The target is a PadR family transcriptional regulator.

Target sequence: MNERTAQIRKGVVELAVLGLLVGGERYGSEIVDELGGQPALALTAGTVYPLLARLLKAEMISSTWRESPVGPPRKYYELTPRAATPTRRCIRPG

Starting nanobody: QVQLQESGGGLVQAGGSLRLSCAASGSTIIFETMGWYRQAPGKLRELVAAIDIEGDTKYADSVKGRFTISRDNAKNTVYLQMNSLKAEDTAVYYCNAMTWSSRKDEAYWGQGTQVTVSS

The predicted pose of the binder on its target:
């Protein structure tokens, strides 16, 4: 797997995560589960969580802790207004 | 079956420190979130601190700057370092954790460990 193939896969994974969030906020394990069911992406927690950290740092997404009635709170992720700006190439490795 | 076991509670003088530990046993389980709650007599159980799988944390305002939550994923253990303890921190402290599942959110709770802060 060369460097360019790895960059293309990273971009596809990033678009997939952002695409899910267009439909509303998600918590991290929900993202892993929804994308992990797509064999072509081969996504795992080990791939998704570091990506979420990069998107947070790049301010493409934001996170909120929400209470859970059955256990500890969960972190939910959503698109920022910056990520919704149509004239920017916002999907780039940070 | 996953079981959570707290340890480290006890009696301590105000201004002192305690470190709580909570180890999960049973099998290798990935927990999305782990946390600590506490319940004083006559009060509702309240969140003290939570930590996600990547180490990001959330604290109750009443403990910020005094308590530190951490986790060791290799040992499946969560810790609560409690410094500058006050009488108001007296409570039963419960460890909890939640597995991830798109449909079946299962939370596990420990039995609780008493922390008593004397003046």
């Amino acid at each position: 797997m060369n460097e360019r193939t790895a960059q293309i896969r990273k971009g596809v994974v990033e678009l997939a995560v952002l695409g899910l969030l267009v439909g509303g906020e998600r918590y991290g394990s929900e993202i892993v589960d929804e994308l992990g069911g797509q064999p072509a992406l081969a996504l795992t927690a080990g791939t998704v969580y570091p990506l979420l950290a990069r998107l947070l740092k790049a301010e493409m997404i934001s996170s909120t802790w929400r209470e859970s009635p059955v256990g500890p709170p969960r972190k939910y992720y959503e698109l920022t207004p910056r990520a919704a700006t149509p004239t920017r190439r916002c999907i780039r490795p940070g | 079956q996953v079981q959570l076991q707290e340890s480290g509670g006890g009696l301590v003088q105000a201004g002192g420190s305690l470190r709580l530990s909570c180890a999960a046993s049973g099998s290798t389980i990935i927990f999305e979130t782990m946390g600590w709650y506490r319940q004083a007599p006559g009060k509702l159980r309240e969140l003290v601190a939570a930590i996600d799988i990547e180490g990001d944390t959330k604290y109750a305002d009443s403990v910020k700057g005094r308590f530190t939550i951490s986790r060791d994923n290799a040992k499946n253990t969560v810790y609560l370092q409690m410094n500058s303890l006050k009488a108001e921190d007296t409570a039963v402290y419960y460890c909890n954790a939640m597995t991830w599942s798109s449909r079946k959110d299962e939370a596990y709770w420990g039995q609780g460990t008493q922390v008593t802060v004397s003046s």

All structures and outcomes here are computed rather than measured, with each effect judged by comparing predicted interfaces.

## Step 1: T33->R

Binder T33, in CDR1, rests against target W65 and P72 and hydrogen-bonds to the P73 backbone. Does T33->R make a weaker binder than the parent, meaning the best design so far?

Yes, it is predicted to bind worse, so the starting design stays. The variant cannot be placed reliably on the target, but a long, charged arginine may not fit where threonine sits.

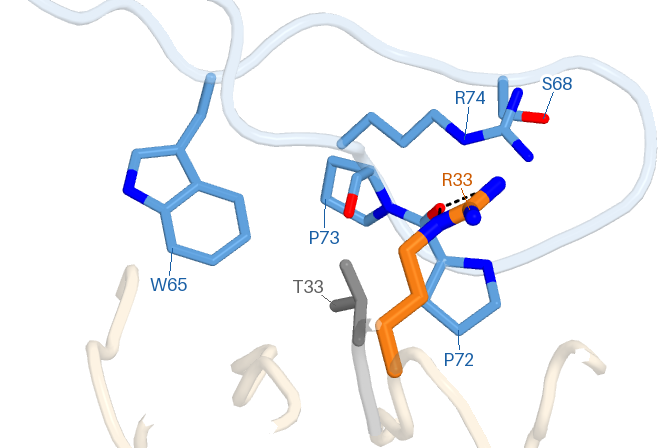
T33->R near target W65, P72 and P73, with the old side chain gray, the new one orange and target residues blue. In every panel, a dashed line is a polar contact in that particular model; the text counts only contacts that most of the models share.

## Step 2: M98->L/S102->G/E106->V

In the binder's CDR3, M98 lies against target V70, G71, P72 and R74, S102 hydrogen-bonds to target D33, and E106 has no stable partner. Should we worry about M98->L/S102->G/E106->V?

No, predicted binding is about the same, and the parent is retained. L98 keeps only target P72 and R74, while G102 and V106 make no lasting contact. The bond to target D33 seems dispensable here, unless another change offsets its loss.

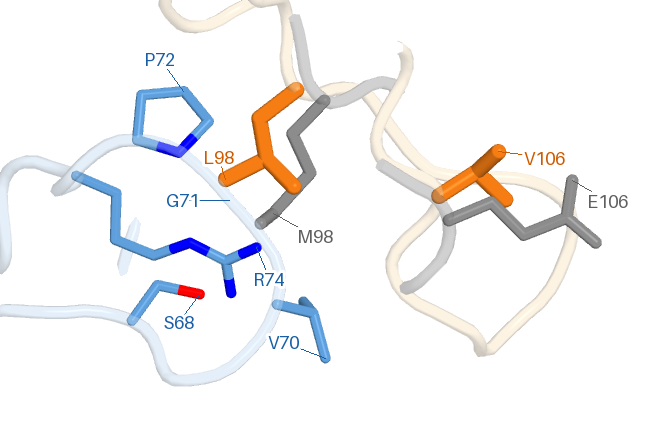
M98->L and E106->V with target V70, G71, P72 and R74.

## Step 3: T57->P/M98->L/A107->S

Binder T57, in CDR2, grazes target W65. In CDR3, M98 covers target V70 to P72 and R74, and A107 meets target V70. Where does T57->P/M98->L/A107->S land relative to the parent?

Above it in the prediction, so it becomes the parent. S107 keeps the V70 contact and adds a hydrogen bond to that residue's backbone. L98 again touches target P72 and R74, and P57 still grazes W65. A small hydroxyl securing the target loop is a plausible reason, though no mutation is isolated.

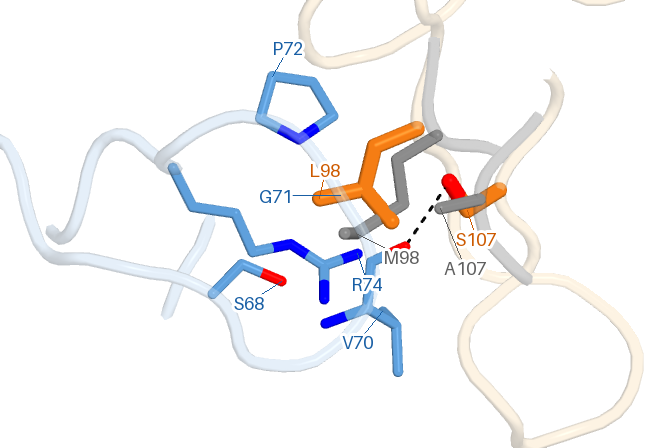
M98->L and A107->S with target V70, P72 and R74.

## Step 4: D52->S/L98->F/D105->W

Binder D52, in CDR2, touches target W65 and forms a salt bridge with K75. Binder L98 sits on target P72 and R74, while binder D105 touches V70 and pairs with R74. Does D52->S/L98->F/D105->W help or hurt?

It hurts predicted binding and is dropped. All three new side chains still touch the target, but both salt bridges disappear. Binder E54 picks up target K75 and Y77, apparently too little to replace two acids facing basic residues.

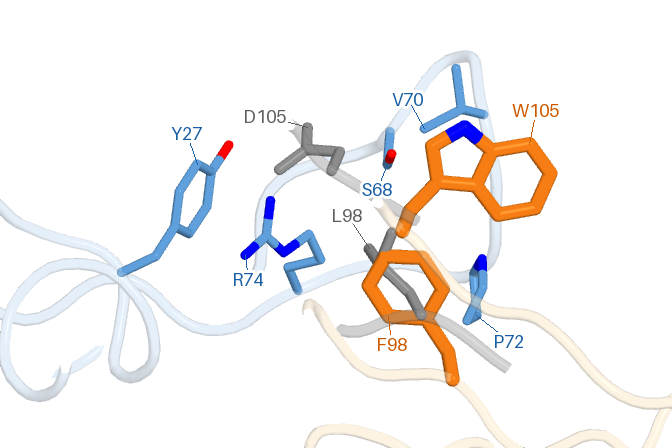
L98->F and D105->W with target V70, P72 and R74.

## Step 5: P57->E

Binder P57 only brushes target W65. What should we expect from P57->E?

Binding is likely impaired, so proline stays. E57 also just brushes W65, but binder T33 and A50 lose their packing against that ring. The cost may therefore be indirect, arising from how CDR2 and its neighbours sit.

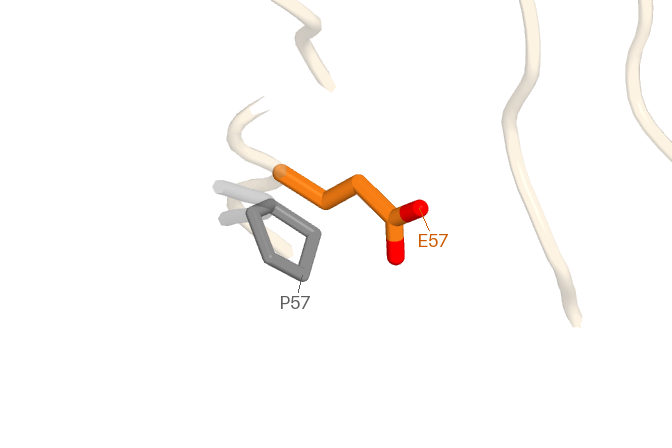
P57->E, with no target residue near enough to be drawn.

## Step 6: T33->Y

Binder T33 nestles among target W65, P72 and P73, bonding to the P73 backbone. Is the binder weaker after T33->Y?

Yes, it is predicted to bind far worse, and the parent stands. Y33 touches target W65, P72, R74 and K75, and its backbone partner is now K75. Binder E32 loses its salt bridge to target R74, and binder W100 leaves target D33. Together with the arginine result, this suggests the site has room only for a small side chain.

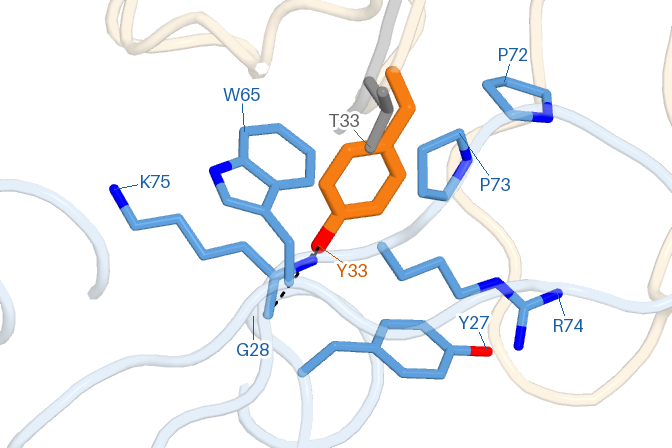
T33->Y among target W65, P72, P73, R74 and K75.

## Step 7: E54->L/P57->T/R103->G

In CDR2, binder E54 skims target Y49 and P50, and binder P57 skims W65. R103, in CDR3, has no regular contact. Is E54->L/P57->T/R103->G cause for concern?

No, it seems to leave modelled binding alone, and it is not carried forward. L54 settles against target Y49 and A53, the T57 backbone bonds to target W65, and G103 stays free. Binder E32 loses some packing on target R74. Added contacts evidently need not bring a net gain.

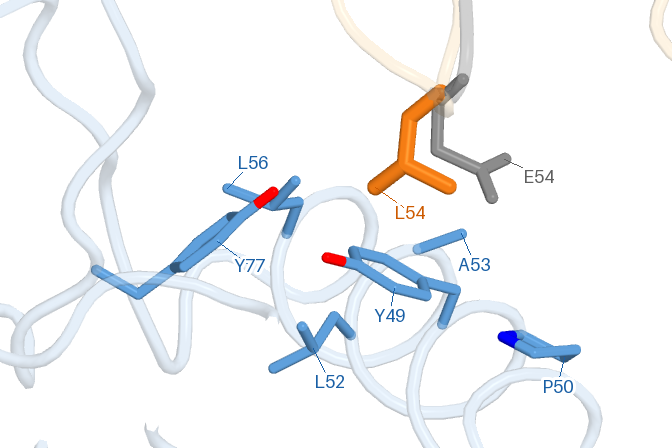
E54->L beside target Y49, P50 and A53.

## Step 8: E32->N/T99->S/W100->Y

Binder E32, in CDR1, hydrogen-bonds to target G28 and S29 and forms a salt bridge with R74. In CDR3, T99 just reaches target R74, and W100 lies on target Y27 and D33. Where does E32->N/T99->S/W100->Y fall against the parent?

Below it in predicted binding, so it is set aside. N32 keeps only a bond to target S29, S99 loses contact, and Y100 moves to S29 as well. The missing charge or the smaller ring could be responsible, and serine may contribute too.

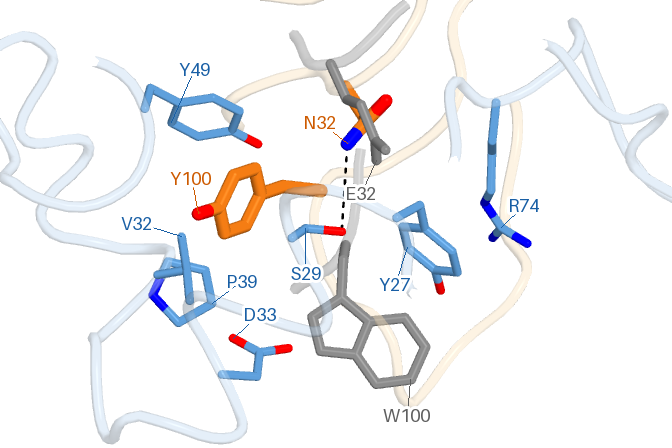
E32->N and W100->Y with target Y27, S29, D33 and R74.

## Step 9: T33->Y/N96->R/D105->V

Binder T33 holds target W65, P72 and P73. In CDR3, N96 touches target P72, and D105 engages target V70 and R74. Does T33->Y/N96->R/D105->V strengthen or weaken binding?

It greatly weakens predicted binding and is discarded. No trustworthy arrangement of the complex emerges, so the new contacts are unknown. T33->Y was already very costly alone, which leaves the effect of the other two unclear.

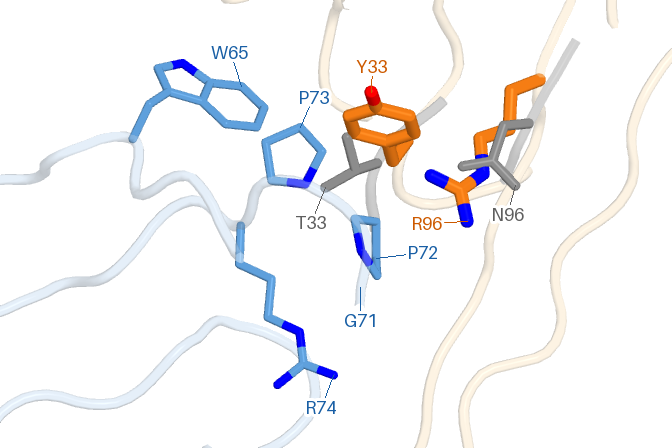
T33->Y and N96->R with target W65, P72 and P73.

## Step 10: E32->D/I53->P/R103->G

Binder E32 links target G28, S29 and R74, I53 in CDR2 leans on target Y49, and binder R103 has no steady partner. Does E32->D/I53->P/R103->G bind less well than the parent?

Yes, far less well in the prediction, and the parent remains. D32 bonds to target S29 but lacks the R74 salt bridge, while P53 still touches Y49. Proline may strain the CDR2 backbone, though its effect cannot be separated from the lost charge pairing.

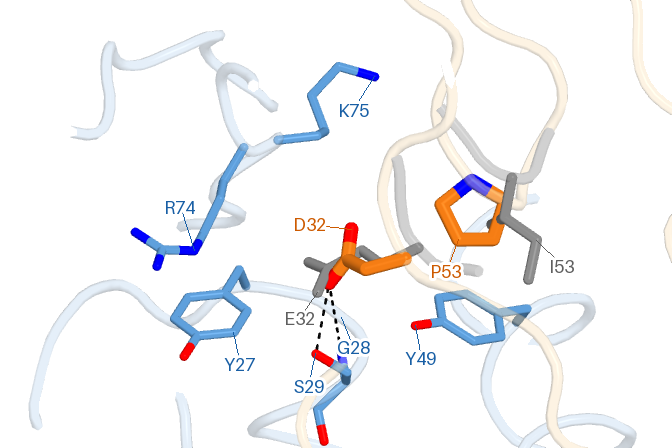
E32->D and I53->P with target S29, Y49 and R74.

## Step 11: E32->F/D52->F/K58->L

Binder E32 and D52 pair with target R74 and K75 respectively, and K58, in CDR2, lies along target W65 and P73. Should E32->F/D52->F/K58->L worry us?

Yes, binding is predicted to worsen sharply, so none is kept. The model finds no dependable placement. Replacing two acids with bulky rings removes their capacity for salt bridges and probably crowds the interface.

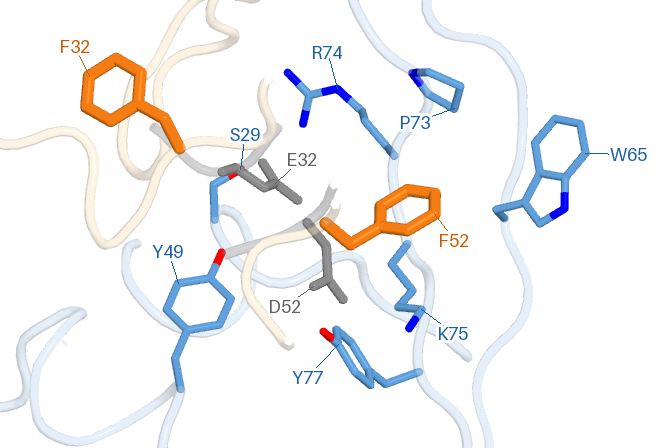
E32->F and D52->F with target S29, W65, R74 and K75.

## Step 12: K58->N/T99->D/E106->K

Binder K58 spans target W65 and P73, binder T99 grazes target R74, and binder E106 makes no lasting contact. Where does K58->N/T99->D/E106->K stand relative to the parent?

Below it, as computed, so the parent holds. N58 reaches only W65, and neither D99 nor K106 finds a stable partner. Binder W100 and S107 also lose packing on target D33 and V70. Shorter reach at 58 or a disturbed CDR3 could explain the decline.

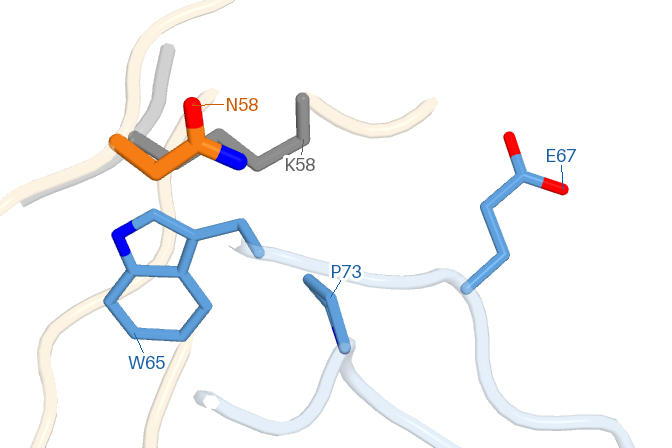
K58->N with target W65, E67 and P73.

## Step 13: A50->L/N96->V/T99->L

Binder A50, in CDR2, sits against target W65 and P73. Binder N96 meets target P72, and binder T99 lightly touches R74. Is A50->L/N96->V/T99->L a help or a hindrance?

It is a predicted hindrance and is not adopted. L50 keeps both partners, but V96 and L99 have none, and the binder shifts on the target. Binder K58 gains a salt bridge to target E67, while binder E32 loses its bonds to G28 and S29. The extra bulk at 50 may be what displaces the binder.

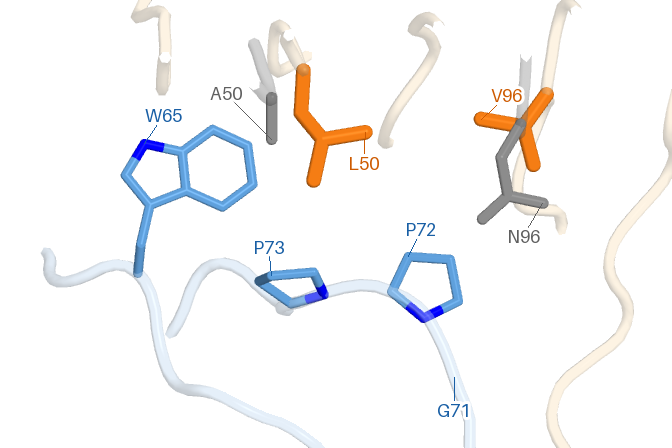
A50->L and N96->V with target W65, P72 and P73.

## Step 14: E32->D/E54->L/T99->S

Binder E32 engages target G28, S29 and R74. Binder E54 hardly reaches target Y49 and P50, and binder T99 brushes R74. What is the expected result of E32->D/E54->L/T99->S?

Binding is likely improved, and this becomes the parent. D32 keeps just the R74 salt bridge, and L54 rests on target Y49 and A53. Binder W100 moves from target Y27 and D33 to V32 and A45, and hydrogen-bonds to Y49. Better nonpolar cover of the target helices may explain the gain. Each mutation appeared earlier in a set that brought no improvement, so context seems to matter.

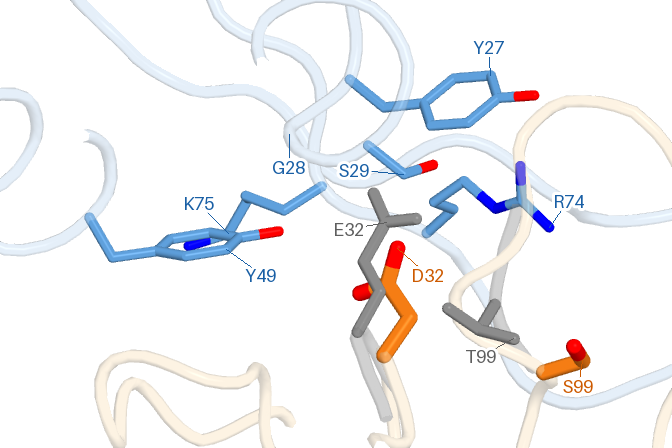
E32->D and T99->S with target G28, S29, Y49 and R74.

## Step 15: S99->T

Binder S99 makes only glancing contact with target R74. Does restoring threonine with S99->T give a weaker binder?

No, it is predicted to bind better and becomes the parent. T99 hardly touches R74 either. Binder W100 gains target G28, while binder A50 loses target P73. These contacts explain little, but threonine's branched side chain may steady CDR3 beside W100.

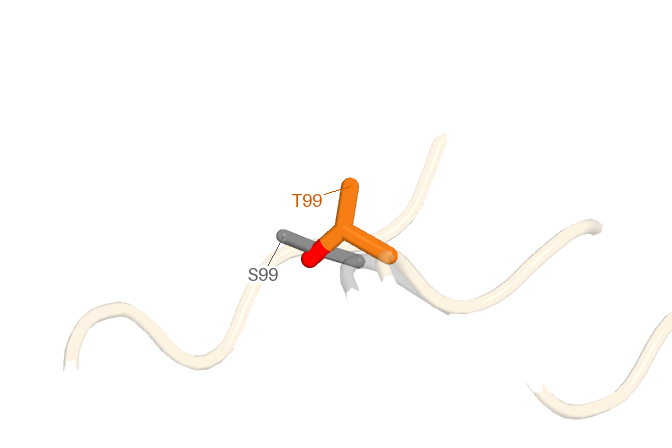
S99->T, with no target residue close enough to appear.

## Step 16: L98->T

Binder L98 presses against target P72 and R74. Is there reason to be wary of L98->T?

Yes, predicted binding becomes much worse, so leucine stays. T98 touches only target V70. Binder D32 trades its R74 salt bridge for contact with target S29, and binder T33 loses packing on W65 and P73. Methionine, leucine and phenylalanine all reached P72 and R74, suggesting that threonine is too short or too polar.

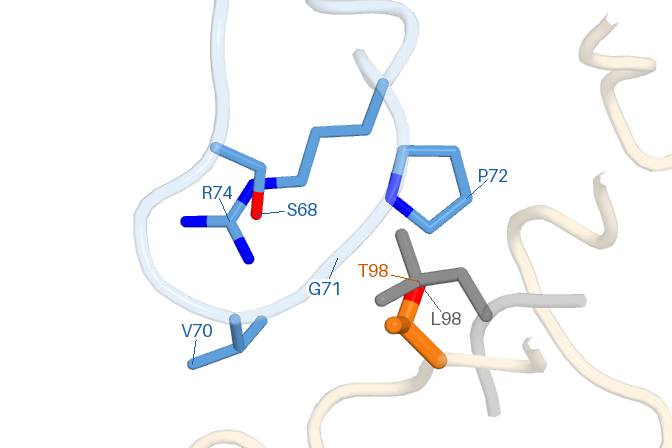
L98->T with target V70, P72 and R74.

## Step 17: N96->Y

Binder N96 sits against target P72. Where does N96->Y land compared with the parent?

Far below it in the prediction, so asparagine stays. Y96 still touches P72, but binder T33 loses its packing on target P72 and P73 and its backbone hydrogen bond. New bonds from binder D32 to target S29 do not compensate. The large ring probably pries the target loop away from T33.

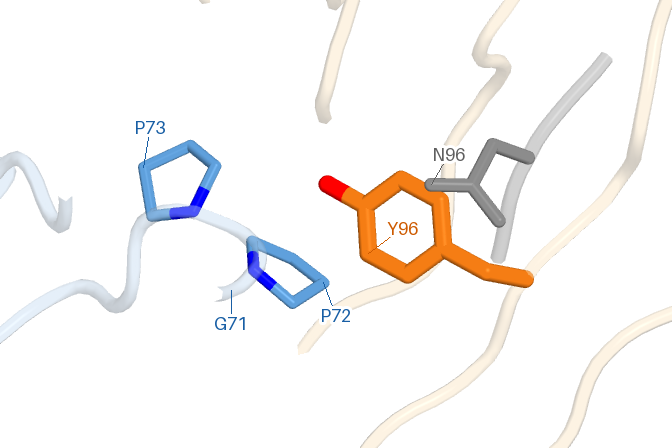
N96->Y with target G71, P72 and P73.

## The resulting design

The best design is the one from step 15, carrying E32->D/E54->L/T57->P/M98->L/A107->S. It is predicted to bind far better than the start, with a confidently modelled interface.

Final nanobody: QVQLQESGGGLVQAGGSLRLSCAASGSTIIFDTMGWYRQAPGKLRELVAAIDILGDPKYADSVKGRFTISRDNAKNTVYLQMNSLKAEDTAVYYCNALTWSSRKDESYWGQGTQVTVSS

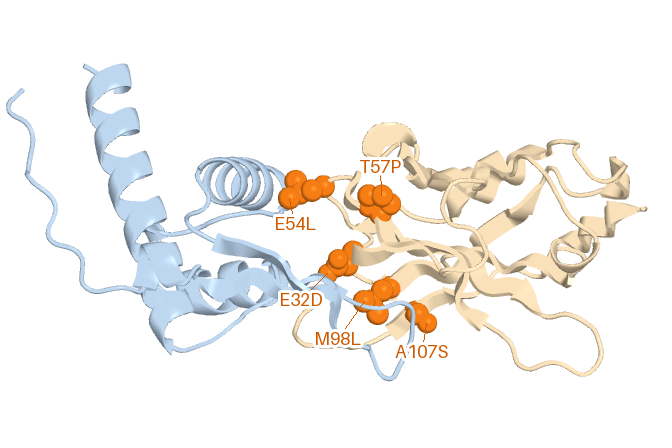
The whole final complex, with the target pale blue, the binder pale orange and side chains that differ from the start as orange spheres.

## What this target wants

The predictions favor a close fit around target W65 and the V70 to P73 loop. That means compact side chains at binder T33, A50 and N96, supported by Y37, L47 and K58. They also favor a sizeable nonpolar residue such as leucine at 98, and perhaps serine at 107 to bond to the loop's backbone.

Opposite target R74 and K75, the favored design keeps acids: binder D32 and D105 for the first, D52 and D56 for the second. Around target Y49 it places hydrophobic I53, L54 and W100, with threonine preferred to serine at binder position 99.

Single mutations argue against bulky residues at binder 33 or 96, threonine at 98 and glutamate at 57. Combined mutations argue, less specifically, against removing the salt-bridging acids or putting proline at 53.